Designing a nanobody against a cyclin-dependent kinases regulatory subunit

The target is a cyclin-dependent kinases regulatory subunit from Mesangiospermae.

Target sequence: MGQIKYSEKYFNDTYEYRILVLPPEVAKLLPKNRLLSENEWRAIGVQQSRGSVHYAIHHLETHIMLFRRRINYQQQ

Starting nanobody binder, numbered sequentially along the chain: EVQLVESGGGLVQPGGSLRLSCAASGFTILSLHEIGWVRRAPGKGEELVAYLQILLGATWYADSVKGRFTISADISKNTAYLQMNSLRVEDTAVYYCARRDPFTSRGREYDYWGQGTLVTVSS

This is the structural model for those sequences.
Amino acid sequence: MGQIKYSEKYFNDTYEYRILVLPPEVAKLLPKNRLLSENEWRAIGVQQSRGSVHYAIHHLETHIMLFRRRINYQQQ
Amino acid sequence: EVQLVESGGGLVQPGGSLRLSCAASGFTILSLHEIGWVRRAPGKGEELVAYLQILLGATWYADSVKGRFTISADISKNTAYLQMNSLRVEDTAVYYCARRDPFTSRGREYDYWGQGTLVTVSS
Repeated sequence: MGQIKYSEKYFNDTYEYRILVLPPEVAKLLPKNRLLSENEWRAIGVQQSRGSVHYAIHHLETHIMLFRRRINYQQQ
Repeated sequence: EVQLVESGGGLVQPGGSLRLSCAASGFTILSLHEIGWVRRAPGKGEELVAYLQILLGATWYADSVKGRFTISADISKNTAYLQMNSLRVEDTAVYYCARRDPFTSRGREYDYWGQGTLVTVSS
């Protein structure tokens, strides 16, 4: 079974971002054109820090998930 | 076989502008890639000037160039760019374009590099 690939983090002034690339067997589990809740993406094997949000869909490359989290989450 | 080729360097007066291009051949620049611009001035080591994660549009700039330089990419032309405005004498350096796959590297270590293009800022 293939591994989920996690990019390094990228930042702007507000958020940290991460790109995930799903292997085919996991990508088949994604609902089409819908953002997943935390419980849902953890259920398919995604591991991200608390406060991470699946915030955008790549409509052409459905095996890609886009995540963000507020940059000062732990300090709030 | 796999190349990044920089162009657009040259001699320019302080306060001027240049646009550097970085064309890829032998491979395709993908939206998942990170593109970086690194410069070397005489007597100094490498300085990472800017990077771009193309899919996210996420950029970073060194404090020495922030507000003056803009990194961009046009995947359809397989090319990345560095727009350099308000140039200063201290920007004089050889500028290198570099690429990495942020899923396969630990830290910010670029695996493909260009040959460099010289930028000279002088009166």

All structures and binding effects described here are computed predictions, and none has been measured in an experiment.

1. Problem: In the binder's CDR2, Gln53 rests against target Tyr10 and Ile19, and Ala58 against Tyr10, while Ser31 in CDR1 has no lasting contact. What do Ser31→Asn, Gln53→Ile and Ala58→Pro do together? Solution: Predicted affinity decreases sharply, so the starting sequence remains the working design. No reliable bound structure emerges. Proline may distort the CDR2 backbone, but the three mutations cannot be judged separately.

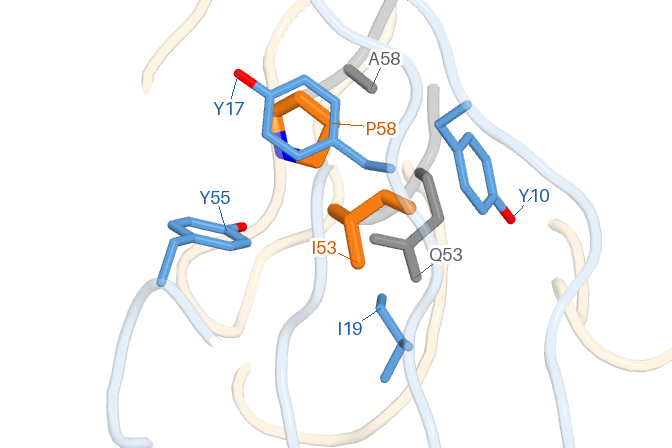
Binder Gln53→Ile and Ala58→Pro, with old side chains in gray, new ones in orange, and target Tyr10, Tyr17, Ile19 and Tyr55 in blue. Dashes in these pictures mark polar contacts in a single prediction; only those that persist from model to model count as bonds in the text.

2. Problem: Binder Phe103 in CDR3 covers target Lys5, Tyr6, Ser7, Ile19 and Val21, and binder Gly107 grazes target Glu8. How does a variant with Phe103→His and Gly107→Leu fare? Solution: It underperforms badly in silico and cannot be placed on the target with confidence. Polar histidine may suit the aliphatic Ile19 and Val21 poorly, and replacing glycine could also restrict the loop.

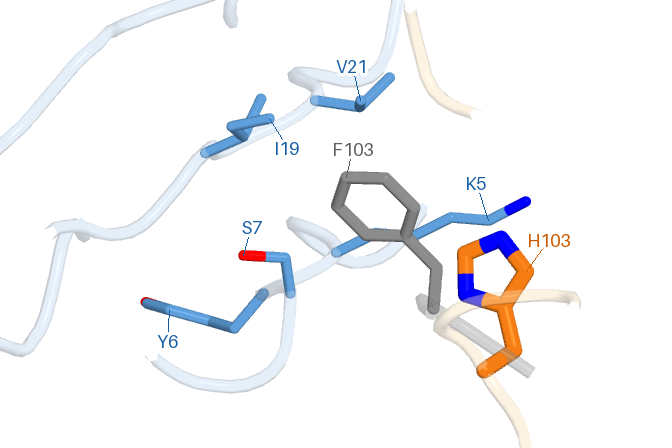
Phe103→His, laid onto the earlier design's pose, with target Lys5, Tyr6, Ser7, Ile19 and Val21.

3. Problem: Target Tyr10 touches binder Pro102 in CDR3 and Glu34 in CDR1, which also hydrogen-bonds to it. Binder Arg100 forms a salt bridge with target Glu8. What follows from Glu34→Ile, Arg100→His and Pro102→Ile? Solution: The set is expected to hurt greatly, and the binding geometry becomes uncertain. Lost polar pairing is a plausible cause, since an isoleucine side chain cannot hydrogen-bond and histidine is mostly uncharged.

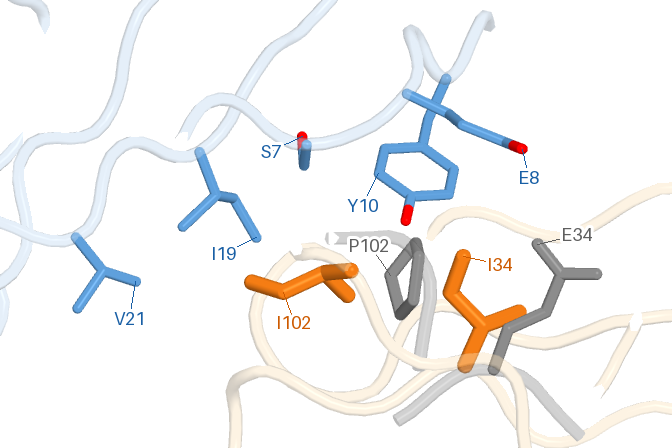
Pro102→Ile and Glu34→Ile, with target Ser7, Glu8, Tyr10, Ile19 and Val21.

4. Problem: Binder Gln53 and Ala58 both meet target Tyr10, and Gln53 also reaches target Ile19. What is the effect of Gln53→Asp with Ala58→Gly? Solution: The pair is expected to reduce affinity severely, and it yields no dependable complex. Aspartate may bring an unpaired charge against a nonpolar surface, while glycine removes a contacting methyl group.

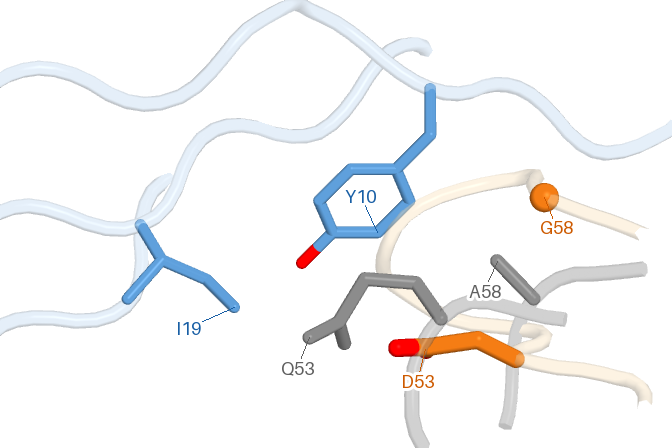
Gln53→Asp and Ala58→Gly, with target Tyr10 and Ile19.

5. Problem: Binder Arg100 pairs with target Glu8, and binder Phe103 lies across target residues 5 to 7, Ile19 and Val21. What happens with Arg100→Trp and Phe103→Trp? Solution: Predicted affinity decreases steeply, with no convincing bound arrangement. Tryptophan cannot form the salt bridge, and the larger rings may crowd CDR3, though either mutation could be responsible.

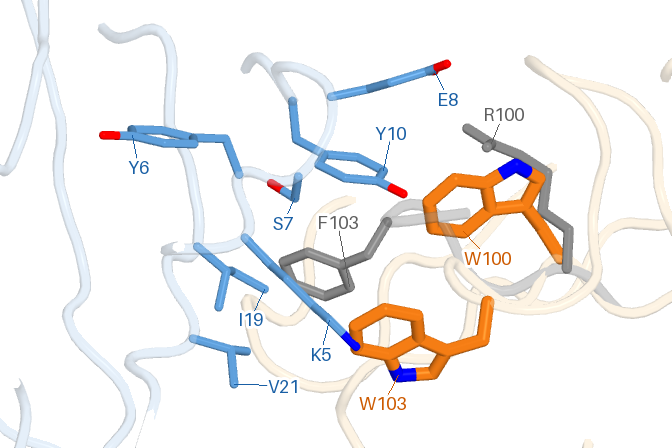
Phe103→Trp and Arg100→Trp, laid onto the earlier design's pose, with target residues including Glu8, Tyr10, Ile19 and Val21.

6. Problem: In the binder's CDR3, Pro102 touches target Tyr10, Phe103 covers the same patch as before, and Gly107 brushes target Glu8. How do Pro102→Thr, Phe103→Ser and Gly107→Lys compare? Solution: This variant underperforms the working design in silico. Thr102 still meets Tyr10, Lys107 only brushes Glu8, and Ser103 reaches just target Val21. Losing the ring's broad coverage probably outweighs a new hydrogen bond from binder Arg100 to Tyr10.

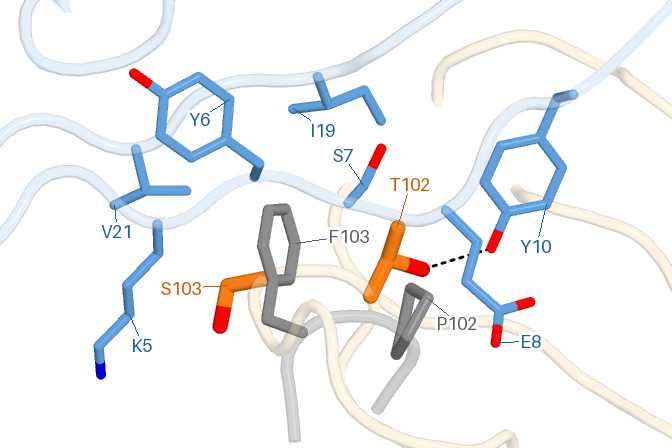
Phe103→Ser and Pro102→Thr, with target residues including Tyr6, Tyr10, Ile19 and Val21.

7. Problem: Binder Glu34 hydrogen-bonds to target Tyr10, and binder Phe103 counts target Ile19 and Val21 among its partners. What do Glu34→Thr and Phe103→Arg do? Solution: They are expected to hurt severely, leaving the nanobody's placement unresolved. Threonine may be too short to keep the hydrogen bond, and arginine's charge may be costly beside nonpolar side chains.

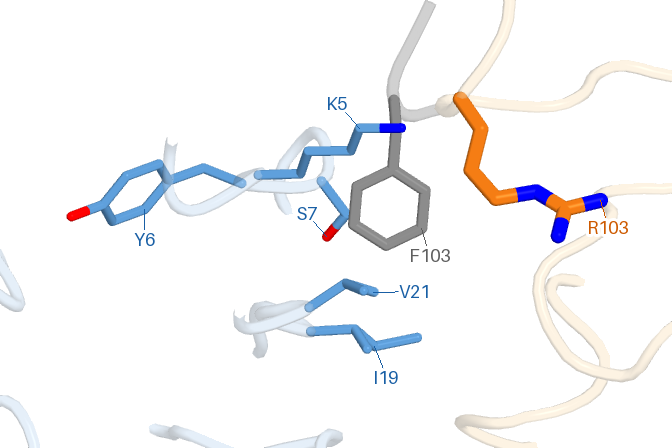
Phe103→Arg, laid onto the earlier design's pose, with target Lys5, Tyr6, Ser7, Ile19 and Val21.

8. Problem: In the binder's CDR2, Leu52 has no lasting contact, Gln53 touches target Tyr10 and Ile19, and Ala58 touches Tyr10. What comes of Leu52→Ile, Gln53→Val and Ala58→Val? Solution: Predicted affinity increases, and this variant becomes the working design. Ile52 stays off the target, both valines meet Tyr10, and Val58 also reaches target Tyr17. Binder Arg100 gains a hydrogen bond to Tyr10, while binder Leu32, Glu34 and Leu55 lose packing against target Ile64, Tyr10 and Ile19, respectively. Compact nonpolar groups may fit the tyrosine rings well, although no single mutation can take the credit.

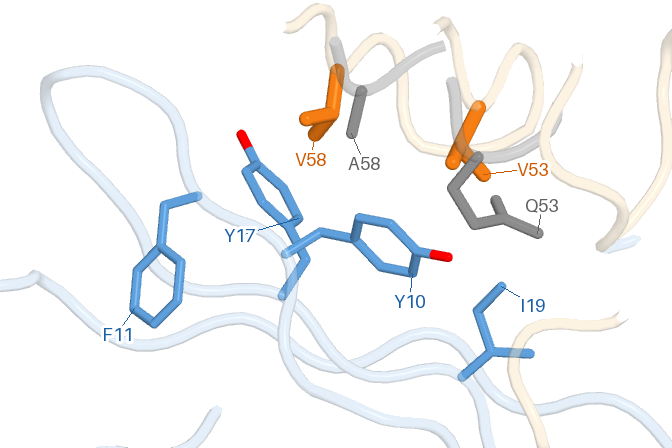
Gln53→Val and Ala58→Val, with target Tyr10, Phe11, Tyr17 and Ile19.

9. Problem: Binder Val53 meets target Tyr10, binder Val58 meets Tyr10 and Tyr17, and binder Leu55 lies against target His58, Ile64 and Leu66. How do Val53→Ile, Leu55→Asn and Val58→Gly fare? Solution: They are expected to reduce affinity greatly, and no trustworthy complex is obtained. Asparagine and glycine probably give up nonpolar packing, and isoleucine may fit differently from valine.

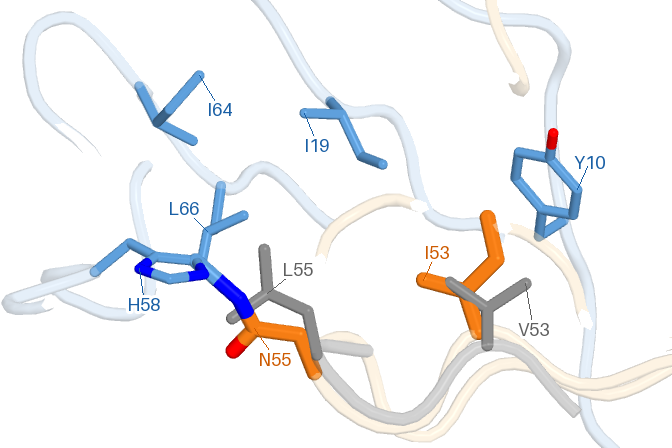
Leu55→Asn and Val53→Ile, with target Tyr10, Ile19, His58, Ile64 and Leu66.

10. Problem: In the binder's CDR1, Leu30 skims target His58 and Leu32 touches target Ile19. What is the effect of Leu30→Tyr and Leu32→Tyr? Solution: The pair is expected to enhance affinity, and both mutations enter the working design. Tyr30 settles against His58, while Tyr32 spans target Ile19, Val21 and Ile64. The rings appear to cover surface that the leucines leave open, though their separate contributions are unknown.

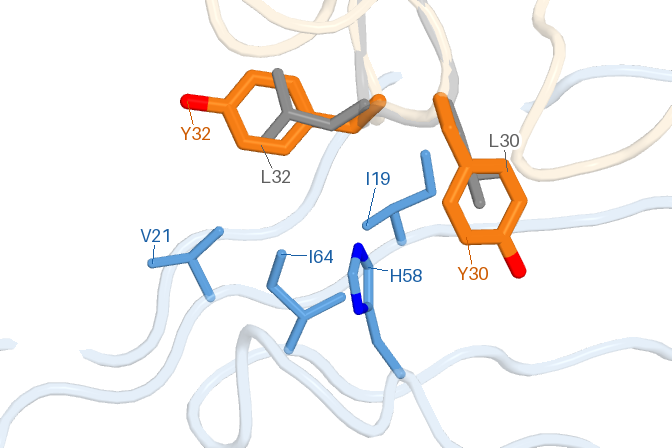
Leu32→Tyr and Leu30→Tyr, with target Ile19, Val21, His58 and Ile64.

11. Problem: Binder Glu34 hydrogen-bonds to target Tyr10 and sits near the like charge of target Glu8. Binder Tyr51 in CDR2 leans on Tyr10, and binder Arg108 in CDR3 now only grazes Glu8. What do Glu34→Val, Tyr51→Ile and Arg108→Gln do? Solution: Predicted affinity decreases sharply. Val34 touches Tyr10 and Gln108 hydrogen-bonds to Glu8, but Ile51 makes no lasting contact. Tyr10 also loses packing from binder Val58 and hydrogen bonds from binder positions 34 and 100. Dismantling this network probably costs more than easing the charge repulsion returns.

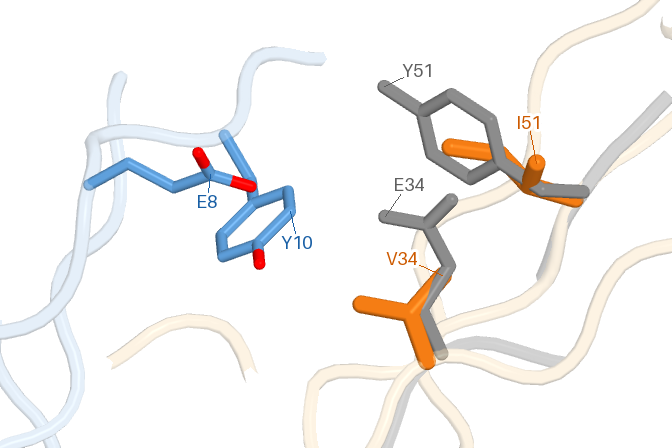
Glu34→Val and Tyr51→Ile, with target Glu8 and Tyr10.

12. Problem: Binder Pro102 touches target Ser7 and Tyr10 and shares a backbone hydrogen bond with target Glu8, while binder Glu34 hydrogen-bonds to Tyr10. What follows from Glu34→Val with Pro102→Met? Solution: The combination is expected to hurt. Met102 keeps proline's contacts, adding target Ile19 and a backbone hydrogen bond to Tyr10, and binder Leu55 and Leu56 gain target Ile19 and Leu66, respectively. However, Val34 meets Tyr10 without a hydrogen bond, and binder Arg100 loses its salt bridge to Glu8. Those polar links may matter more than the added packing.

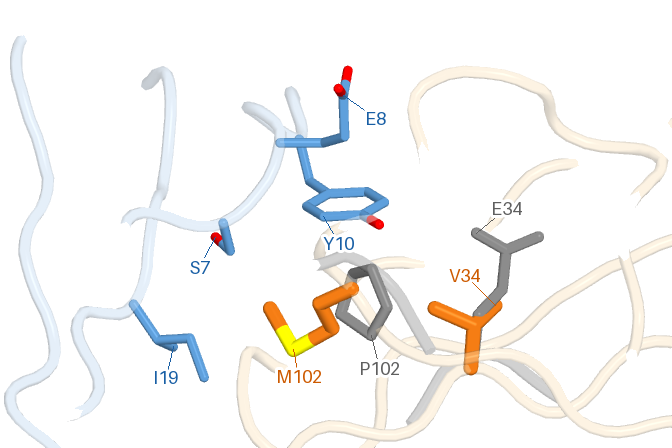
Pro102→Met and Glu34→Val, with target Ser7, Glu8, Tyr10 and Ile19.

13. Problem: Binder Val53 and Val58 rest on target Tyr10, with Val58 also touching target Tyr17. What happens when Val53→Ile and Val58→Ile add a carbon to each? Solution: The variant underperforms heavily in silico and has no well-defined binding mode. The fit around Tyr10 may leave little room for a larger branched side chain at one or both positions.

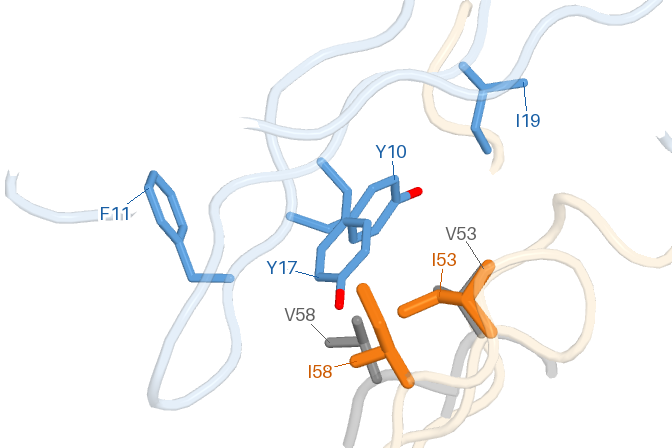
Val58→Ile and Val53→Ile, with target Tyr10, Phe11, Tyr17 and Ile19.

14. Problem: Binder Leu56 in CDR2 contacts target Tyr10, Tyr17 and Ile19, whereas binder Ile54 and Tyr110 have no regular partner on the target. How do Ile54→Val, Leu56→Ile and Tyr110→Phe compare? Solution: Predicted affinity is essentially unchanged, and the mutations are not carried forward. Ile56 keeps the same partners, and Val54 and Phe110 stay off the target. Tyr10 gains packing from binder Glu34 but loses its hydrogen bond with binder Arg100. These conservative swaps seem to preserve the overall fit.

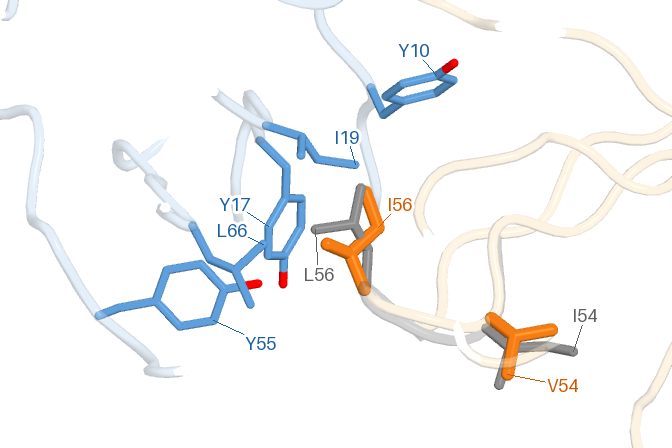
Leu56→Ile and Ile54→Val, with target Tyr10, Tyr17, Ile19, Tyr55 and Leu66.

15. Problem: Binder Val53 sits against target Tyr10, and binder Tyr110 in CDR3 makes no lasting contact. What comes of Val53→Met with Tyr110→Phe? Solution: The pair is expected to reduce affinity drastically, and no reliable complex emerges. Since Phe110 is tolerated in variant 14, methionine is the likelier cause. Its shape may suit this site poorly, although length alone is an incomplete explanation, because glutamine fits here in the starting design.

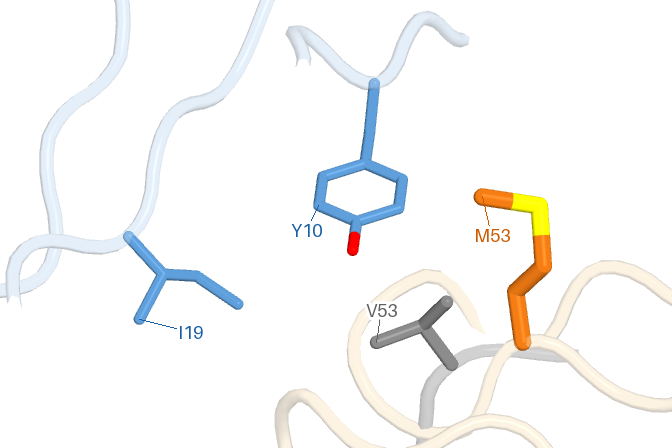
Val53→Met, with target Tyr10 and Ile19.

16. Problem: Neither His33 in the binder's CDR1 nor Ile54 in its CDR2 touches the target consistently. What do His33→Tyr and Ile54→Pro do? Solution: This variant outperforms the working design in silico and replaces it. Neither new residue makes a lasting target contact, though binder Leu55 regains target Ile19. The contacts explain little here, and an indirect effect on loop shape is one possibility.

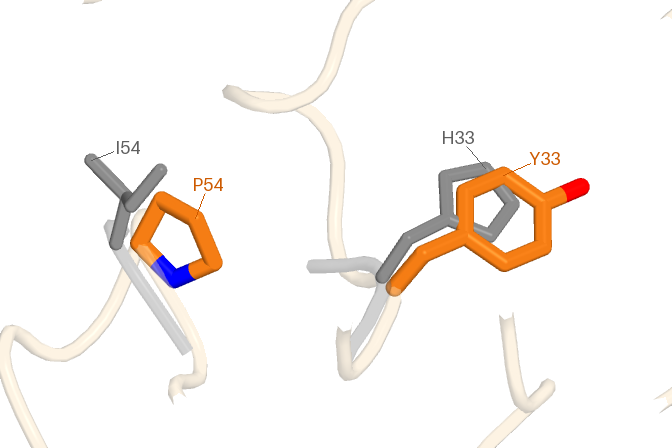
His33→Tyr and Ile54→Pro, with no target residue close enough to be drawn.

17. Problem: Binder Tyr51 leans on target Tyr10, and binder Val58 touches both Tyr10 and target Tyr17. What is the effect of Tyr51→Phe and Val58→Trp? Solution: Predicted affinity decreases greatly. Trp58 meets Tyr10 and target Phe11, hydrogen-bonding to the latter's backbone, but leaves Tyr17, and Phe51 hardly reaches Tyr10. Binder Glu34 gains packing on Tyr10, while binder Arg100 loses its hydrogen bond there. Binder Pro102 loses target Ser7 and its backbone bond to target Glu8. The bulky ring, the missing hydroxyl or both may shift how the nanobody sits.

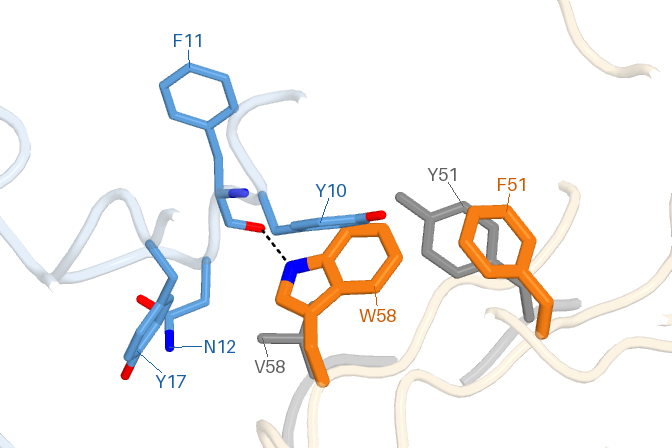
Val58→Trp and Tyr51→Phe, with target Tyr10, Phe11, Asn12 and Tyr17.

The best design overall is variant 16, which far outperforms the start in silico and has a confidently predicted interface. It carries Leu30→Tyr, Leu32→Tyr, His33→Tyr, Leu52→Ile, Gln53→Val, Ile54→Pro and Ala58→Val.

Final sequence: EVQLVESGGGLVQPGGSLRLSCAASGFTIYSYYEIGWVRRAPGKGEELVAYIVPLLGVTWYADSVKGRFTISADISKNTAYLQMNSLRVEDTAVYYCARRDPFTSRGREYDYWGQGTLVTVSS

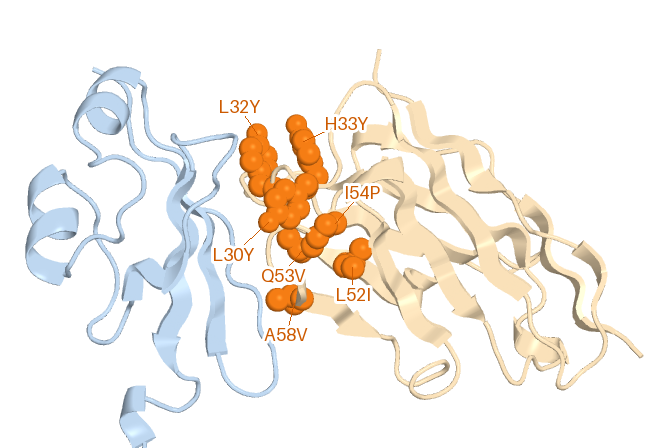
The whole final complex, with the target in pale blue, the binder in pale orange, and side chains that differ from the start as orange spheres.

The predictions favor a binder that surrounds target Tyr10. Binder Tyr51, Val53, Leu56, Val58 and Pro102 supply the packing, and binder Glu34 and Arg100 supply hydrogen bonds. Target Glu8 is held by a salt bridge from Arg100 and a backbone bond from Pro102. Compact valines are favored at binder positions 53 and 58, while position 56 appears to accept leucine or isoleucine.

On the neighboring surface, the predictions favor aromatic and aliphatic cover. Binder Phe103 spans target residues 5 to 7 and 19 to 21, binder Tyr32 covers target Ile19 and Val21, and binder Tyr30 meets target His58 with packing and a backbone hydrogen bond. Binder Leu55 bridges target Ile19, His58 and Leu66. Binder Tyr33 and Pro54 are expected to help as a pair, probably indirectly.

Because the mutations come in groups, the cautions are less certain for any one position. The predictions disfavor variants that replace binder Phe103, Arg100, Tyr51 or Glu34, despite the last one's nearness to target Glu8. They also disfavor those with isoleucine, methionine or aspartate at binder position 53, or glycine, proline, isoleucine or tryptophan at 58. Extra contacts are not expected to help when they disrupt the network around target Tyr10 and Glu8.